Q: A tyrosine on a helix, with a glutamate one turn away, marks this site on a transcriptional repressor from Actinomycetota. What does the starting minibinder place there?

The target: MTTGSRGPEKRRNSSRRNLILEHLQGVDRFLSSQEIHKQMKSRGESLGLATVYRQLEILVDEGHLDSIVSPQGEKLFRHCGVDESHHHHIICRKCGMTRQIEISEVEEMAELAAKRYKFTEVTHNLEIFGLCEKCS

The starting binder: PSSNAEKMIKFFEAILEYNSDLSSPQKFLLRAMIQYFRRNPEASLKETKSEFFPDDDDDDDDDDAALRAAFDSFISKFADNSDALRLLLQ

In silico complex, binder last:
């Protein structure tokens, strides 16, 4: 039995990257790297925090994760779905519970500002942080 | 709050701000260490190293070895230069 086409170091990173991606696919919340690491460690994974942090940045760069910055300045990560368009979220700052919100007024304001000031290809960010019912 | 964690955070932030020779992996590690000590202000350096680089991770490669060495270097620099850093930030 041979390890055949086991390639360079990128194959190992691909396996660890997939473990992290699969974990986040099962969790519908924005989580910090430390929270993700703790959850994976509790499931028996031996990944170090340095590895988790590196792979999360790669997954964001590849478009598989959303990344936001909490009010405390910490990066939080969540899996993005295949069909997800630009969305706004309301997020529990204690447990990471996340709901997609649709506020059409924000979209209209962005379009009106773009027309008024003659900008194209505009983007905007809005995340709302608070405490969910369970964390209140 | 732990004064040791706050001192380390300030030291690492100063390295990020004032050291232009840092590689991308070194900046990466410093940011991760800062966030770790913010969440875990009472963590020991031994516990922190074990969390970042567990001994039972048998997939060490050149990237992991370099980060491990960088971790040790930043800790050594903190221990050797804590008084000098305090004077520099006055």
């Amino acid at each position: 039995m041979t390890t055949g086409s086991r390639g360079p170091e990128k194959r190992r990173n691909s396996s660890r990257r997939n473990l992290i991606l699969e974990h986040l696919q099962g969790v519908d919340r924005f989580l910090s790297s430390q929270e993700i690491h703790k959850q994976m460690k509790s499931r028996g994974e031996s990944l170090g925090l340095a590895t988790v942090y590196r792979q999360l940045e790669i997954l964001v760069d590849e478009g598989h994760l959303d990344s936001i910055v909490s009010p405390q300045g910490e990066k939080l990560f969540r899996h993005c779905g295949v069909d997800e368009s630009h969305h706004h979220h309301i997020i529990c700052r204690k447990c990471g519970m996340t709901r997609q919100i649709e506020i059409s007024e924000v979209e209209e304001m962005a379009e009106l500002a773009a027309k008024r000031y003659k900008f194209t290809e505009v983007t905007h960010n809005l995340e709302i942080f608070g405490l969910c019912e369970k964390c209140s | 709050p732990s004064s040791n964690a706050e001192k380390m955070i300030k030291f690492f932030e100063a390295i990020l701000e004032y050291n232009s020779d840092l590689s991308s992996p070194q900046k990466f590690l410093l940011r991760a260490m800062i966030q770790y000590f913010r969440r875990n202000p009472e963590a020991s350096l031994k516990e922190t190293k074990s969390e970042f680089f567990p001994d039972d991770d048998d997939d060490d490669d050149d990237d992991d070895a370099a980060l491990r060495a960088a971790f040790d270097s930043f800790i050594s620099k903190f221990a050797d230069n804590s008084d000098a850093l305090r004077l520099l930030l006055q």

A: Its second helix rests F28 and A32 against that tyrosine, target Y53, while an acidic stretch further along meets the target's arginines. Every structure and outcome here is a computer prediction, not a measurement.

Q: Would Q35K make the binder better?

A: Probably not; it is predicted to be worse. In helix 2, Q35 makes a backbone hydrogen bond with target Q34 and lies against target E74. Lysine keeps the bond but loses E74, forming no salt bridge despite the opposite charges.

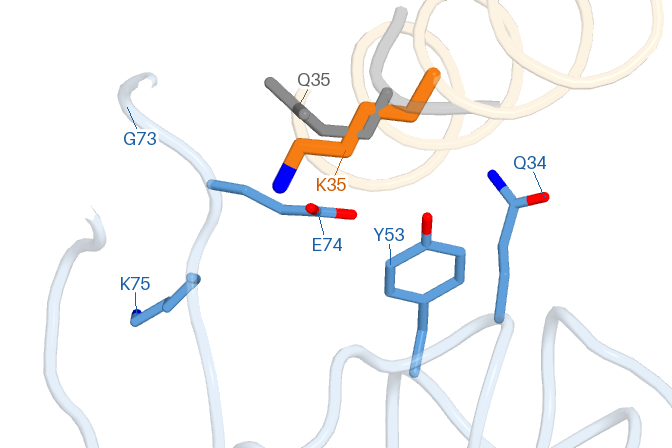
Q35K near target Q34, Y53 and E74, with the old side chain gray, the new one orange and target residues blue. These views use one predicted model apiece and draw its polar contacts as dashes; the text follows the consensus of the predictions, so the two can differ.

Q: Y36M and the current lead, still the starting design, bind about equally. True or false?

A: False; the variant is predicted to bind worse. The ring of Y36, in helix 2, rests on target Q34 and L49, which methionine only grazes. The binder shifts, and A32 loses target Y53, suggesting that the ring helps seat the helix.

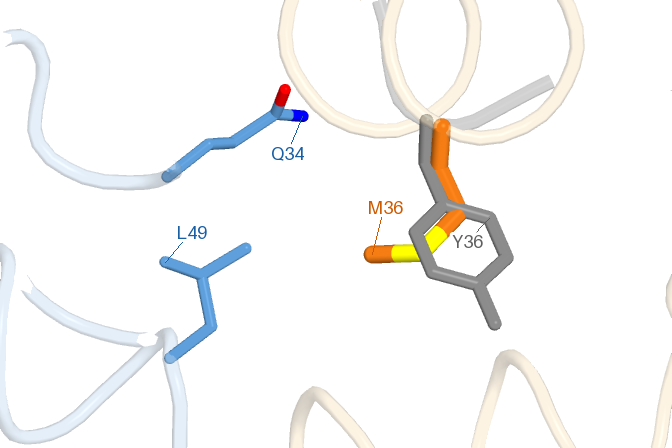
Y36M beside target Q34 and L49, with the old binder overlaid on the new pose.

Q: Would N40E+F52D tighten or loosen the grip?

A: Loosen it greatly, by prediction. Loop residue N40 hydrogen-bonds to target Q34, and F52 in helix 3 covers target L49 and A50. The variant has no reliable placement. A charge against that nonpolar patch could be costly, but either mutation may be responsible.

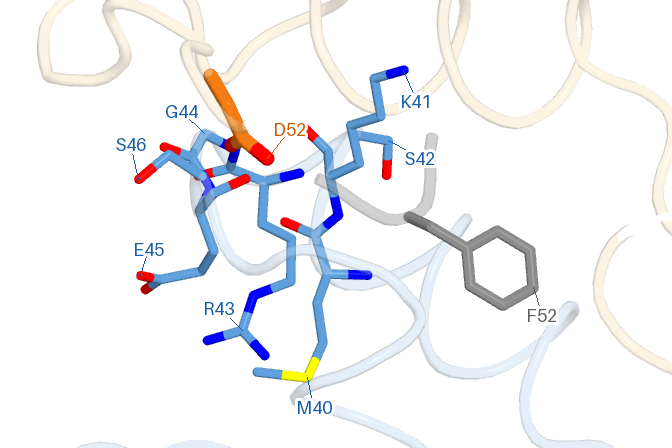
F52D overlaid on the earlier pose, with target M40 through S46.

Q: Does D64A lose or gain affinity?

A: Neither, in the model. Alanine gives up the salt bridges from helix 4 to target R16 and R54. New hydrogen bonds to target S46, L49 and T51 appear elsewhere and may compensate.

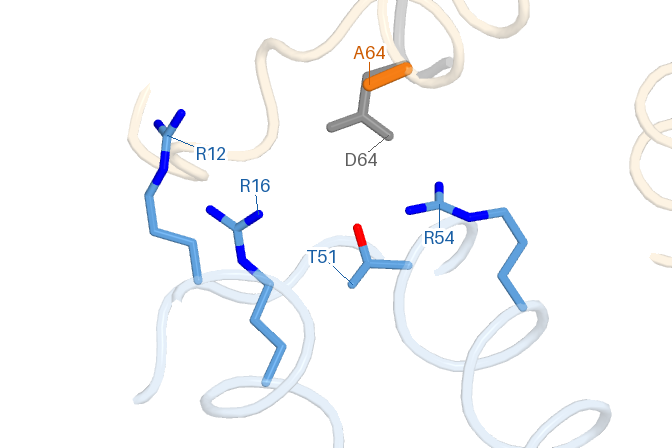
D64A with target R12, R16, T51 and R54.

Q: Would Y36L be a step backward?

A: Yes, predicted binding worsens sharply. With leucine replacing the ring on target Q34 and L49, the model cannot place the binder with confidence. Being hydrophobic is apparently not enough here.

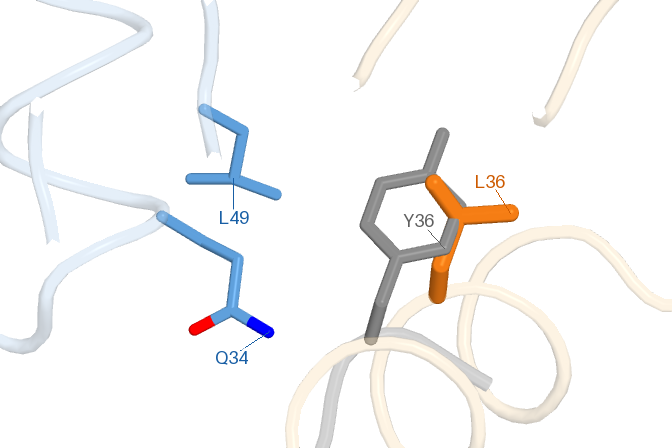
Y36L beside target Q34 and L49.

Q: Does F53M+D60E make the binder stickier?

A: No, it is expected to be less sticky. Both are loop positions: binder F53 lies on target A50, and D60 brushes target R12. The variant's pose is uncertain. Losing the aromatic contact might matter, but the two effects cannot be separated.

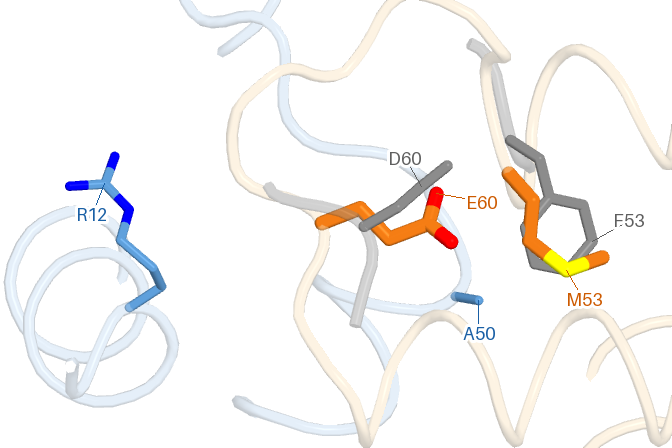
F53M+D60E with target R12 and A50.

Q: Would S24R+L67D improve the binder?

A: Probably, yes; the prediction improves. In helix 2, S24 has no lasting contact, whereas arginine forms a salt bridge with target D61. In helix 4, L67 leans on target R54, whereas aspartate pairs with its charge. Both suit their neighbors, though neither is tested alone. This design becomes the current lead.

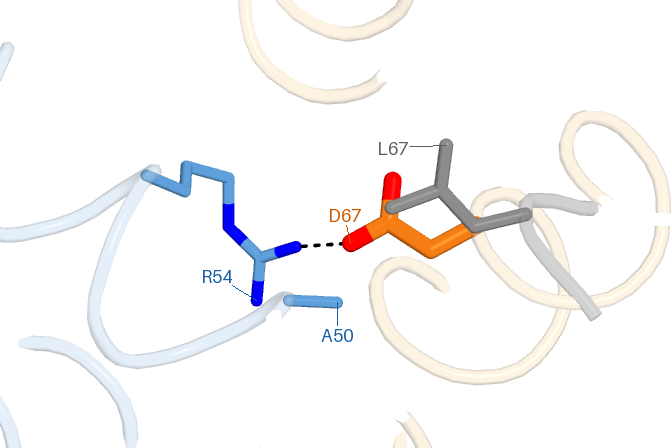
L67D near target A50 and R54.

Q: D56Q binds about as well as the current lead. True or false?

A: True, according to the model. Aspartate and glutamine alike just skim target S46 from the loop, so the charge seems to contribute little.

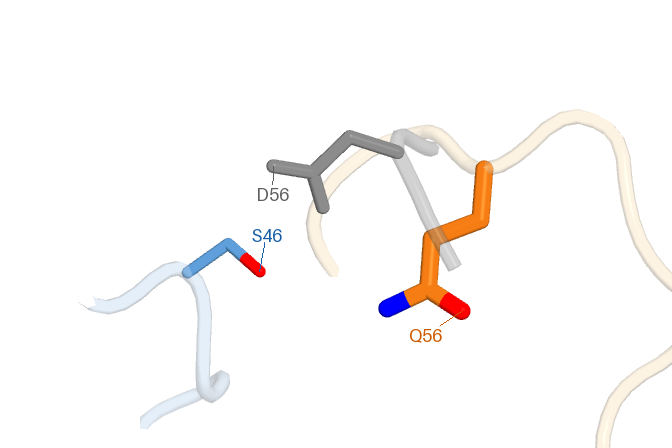
D56Q near target S46, with the old binder overlaid on the new pose.

Q: Would F28I strengthen or weaken the hold?

A: Strengthen it, the model predicts. Isoleucine sits against target Y53 and E57, as phenylalanine does, and binder R24 gains a salt bridge to E57. The smaller side chain may leave room for the arginine one turn away. F28I joins the current lead.

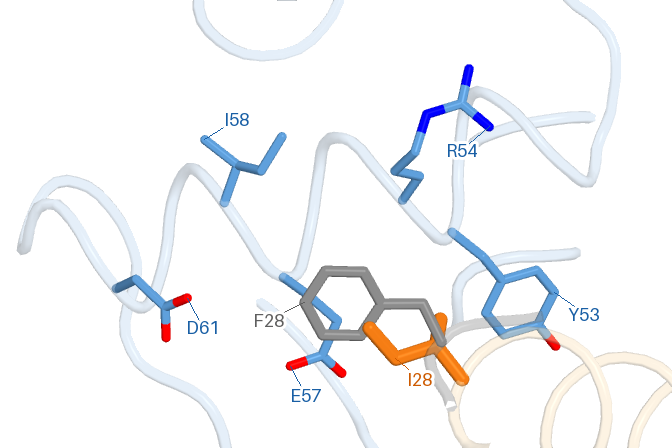
F28I with target Y53, R54, E57 and D61.

Q: On this new background, does Y36L lose or gain affinity?

A: It loses a great deal of predicted affinity. This time leucine does touch target Q34 and L49, as tyrosine does, so the contacts alone don't explain the drop. The ring's breadth or its hydroxyl may matter.

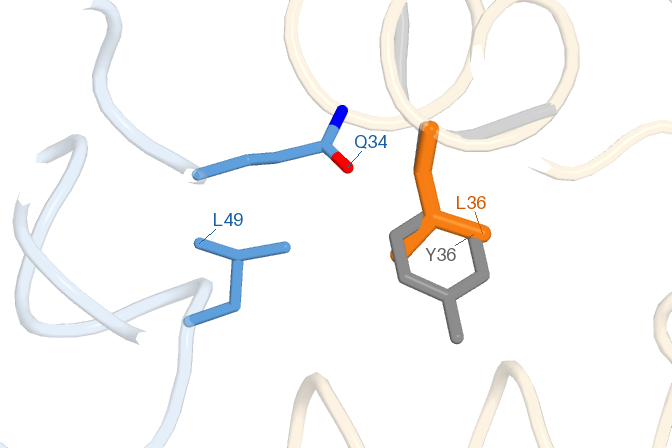
Y36L with target Q34 and L49.

Q: Would E13R set the binder back?

A: No, the prediction stands still. Neither side chain makes steady contact with the target from helix 1, which probably makes the charge reversal harmless.

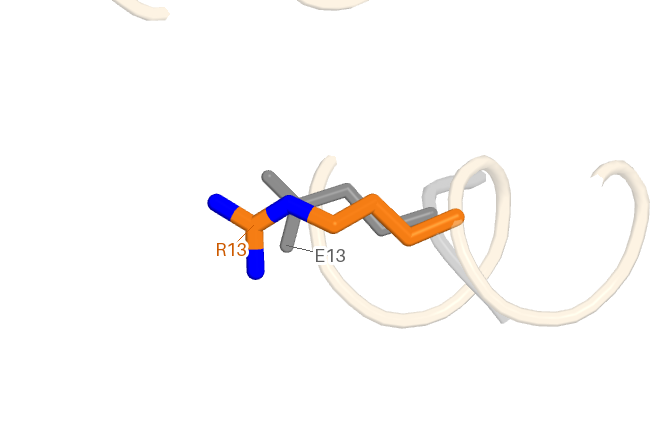
E13R, with no target residue close enough to draw.

Q: Is L29F any stickier?

A: No, it is computed to be less sticky. Either residue only grazes target A50 from helix 2, but with phenylalanine, neighboring I28 loses target Y53. Binder A32 and F52 make new contacts with Y53, so the extra bulk may rearrange the packing for the worse.

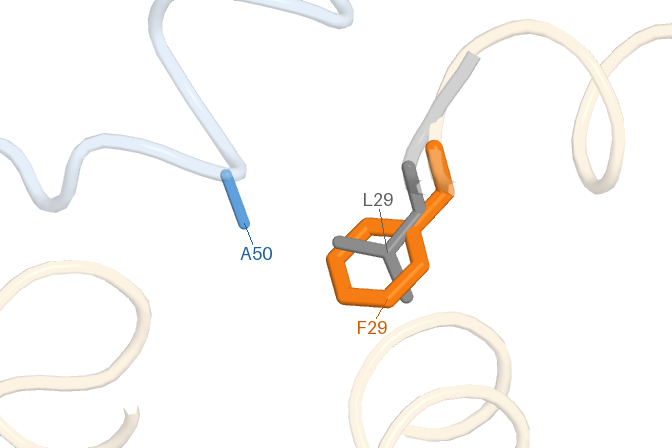
L29F near target A50.

Q: Would D63T make a better binder?

A: Probably not; it looks unchanged in the model. In helix 4, D63 rests against target R54 without a salt bridge, and threonine offers similar contact.

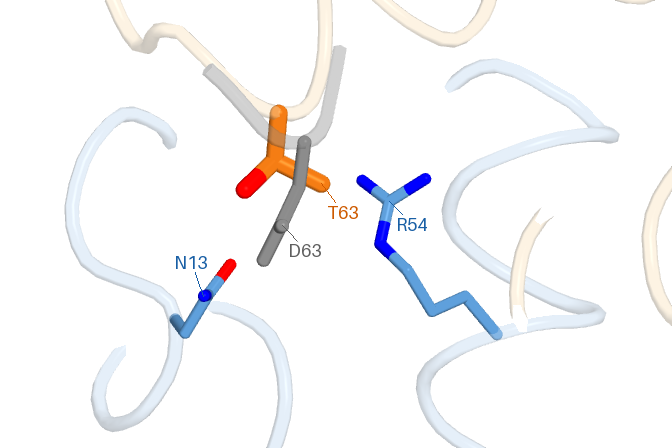
D63T with target N13 and R54.

Q: R31Q and the current lead bind about equally. True or false?

A: True, as predicted. Although position 31 is in helix 2, neither arginine nor glutamine engages the target steadily.

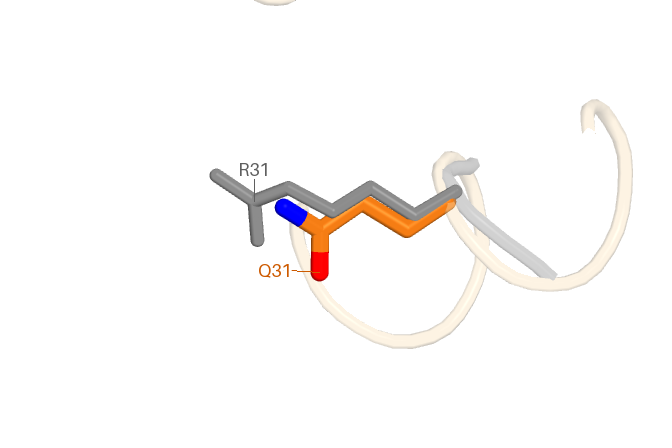
R31Q, with no target residue within drawing range.

Q: Would R39K+E42D tighten or loosen the grip?

A: Neither, the model suggests. In helix 2, R39 lies on target Q34 and forms salt bridges with E35 and E74. Lysine keeps Q34 and E74, loses E35 and adds a hydrogen bond to target S32, perhaps an even trade. Loop position 42 has no steady contact either way.

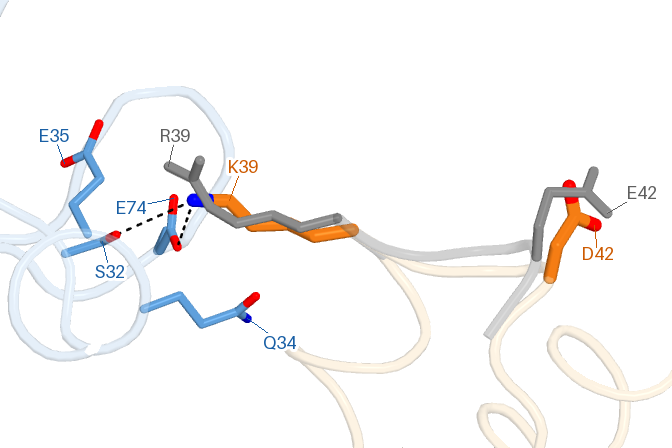
R39K+E42D with target S32, Q34, E35 and E74.

Q: Does P54S gain or lose affinity?

A: Neither gain nor loss is predicted. The loop trades proline's contact with target G48 for a serine hydrogen bond to the backbone of target S46, apparently of similar worth.

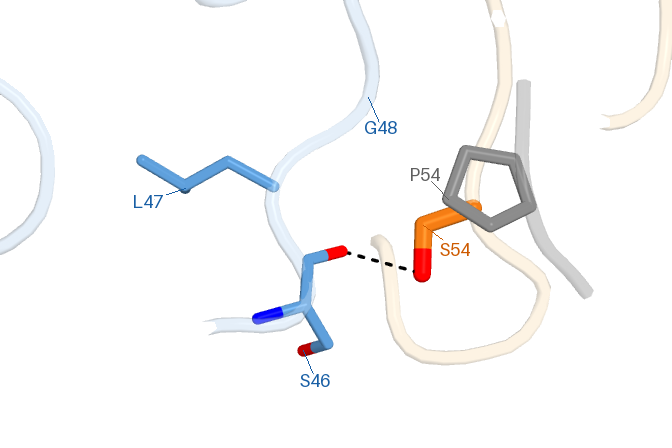
P54S beside target S46, L47 and G48.

Q: Would D56S be a step backward?

A: No, predicted binding stays about level. Serine loses the faint touch on target S46. As with glutamine, little seems to depend on this loop side chain.

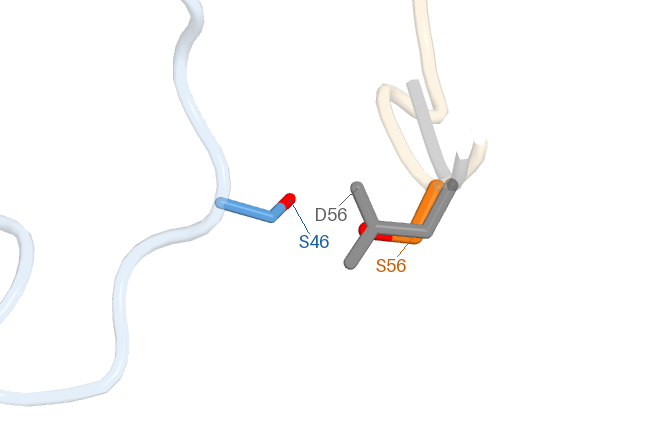
D56S near target S46.

Q: Does Q35D make the binder stickier?

A: Yes, stickier by prediction. Aspartate keeps glutamine's backbone hydrogen bond with target Q34 and its contact with E74, and now also touches and hydrogen-bonds to target Y53. That gain seems to outweigh having a like charge near E74. Since lysine does worse here, fit appears to matter more than charge. Q35D is carried forward.

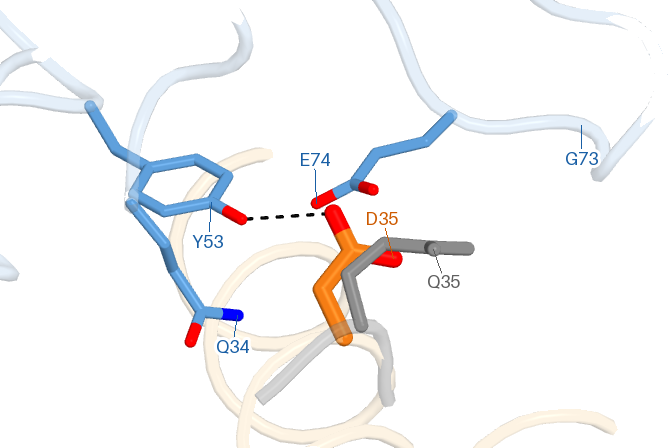
Q35D with target Q34, Y53, G73 and E74.

Q: Which design is best overall?

A: The one carrying S24R+F28I+Q35D+L67D. It is predicted to bind far better than the start, with a confidently modelled interface.

Its sequence: PSSNAEKMIKFFEAILEYNSDLSRPQKILLRAMIDYFRRNPEASLKETKSEFFPDDDDDDDDDDAADRAAFDSFISKFADNSDALRLLLQ

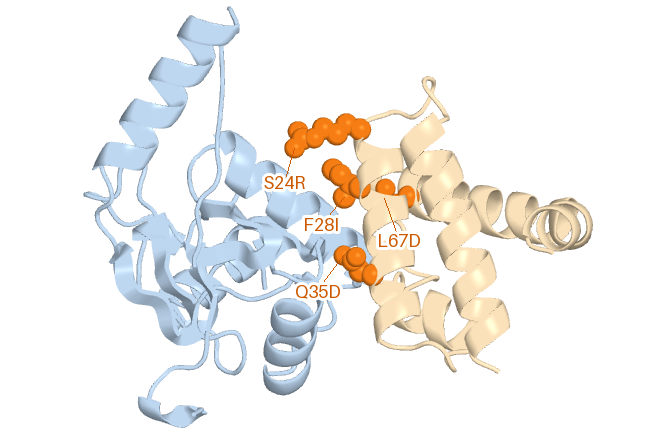
The final complex, with the target pale blue, the binder pale orange and the mutated side chains as orange spheres.

Q: What does this target want from a binder?

A: The predictions favor a helix fitted around target Y53, with isoleucine rather than phenylalanine at binder position 28, A32 lying on the ring, and aspartate at 35 hydrogen-bonding to it. They strongly favor tyrosine at 36, against target Q34 and L49. Binder F52 and F53 cover the nonpolar patch at target L49 and A50 and look worth keeping, though each is changed only alongside another mutation.

Around this core, they favor complementary charges: binder R24 toward target E57 and D61, arginine or lysine at 39 toward target E74, binder E51 toward target K41, and aspartates, including D67, toward target R54 and R16. The benefit of R24 and D67 is shown only as a pair, and not every salt bridge is essential, since D64A costs little on the starting design.

Binder positions 13, 31, 42, 54, 56 and 63 tolerate the substitutions tried. The predictions argue against methionine or leucine at 36, phenylalanine at 29, and lysine at 35, even with a target glutamate nearby.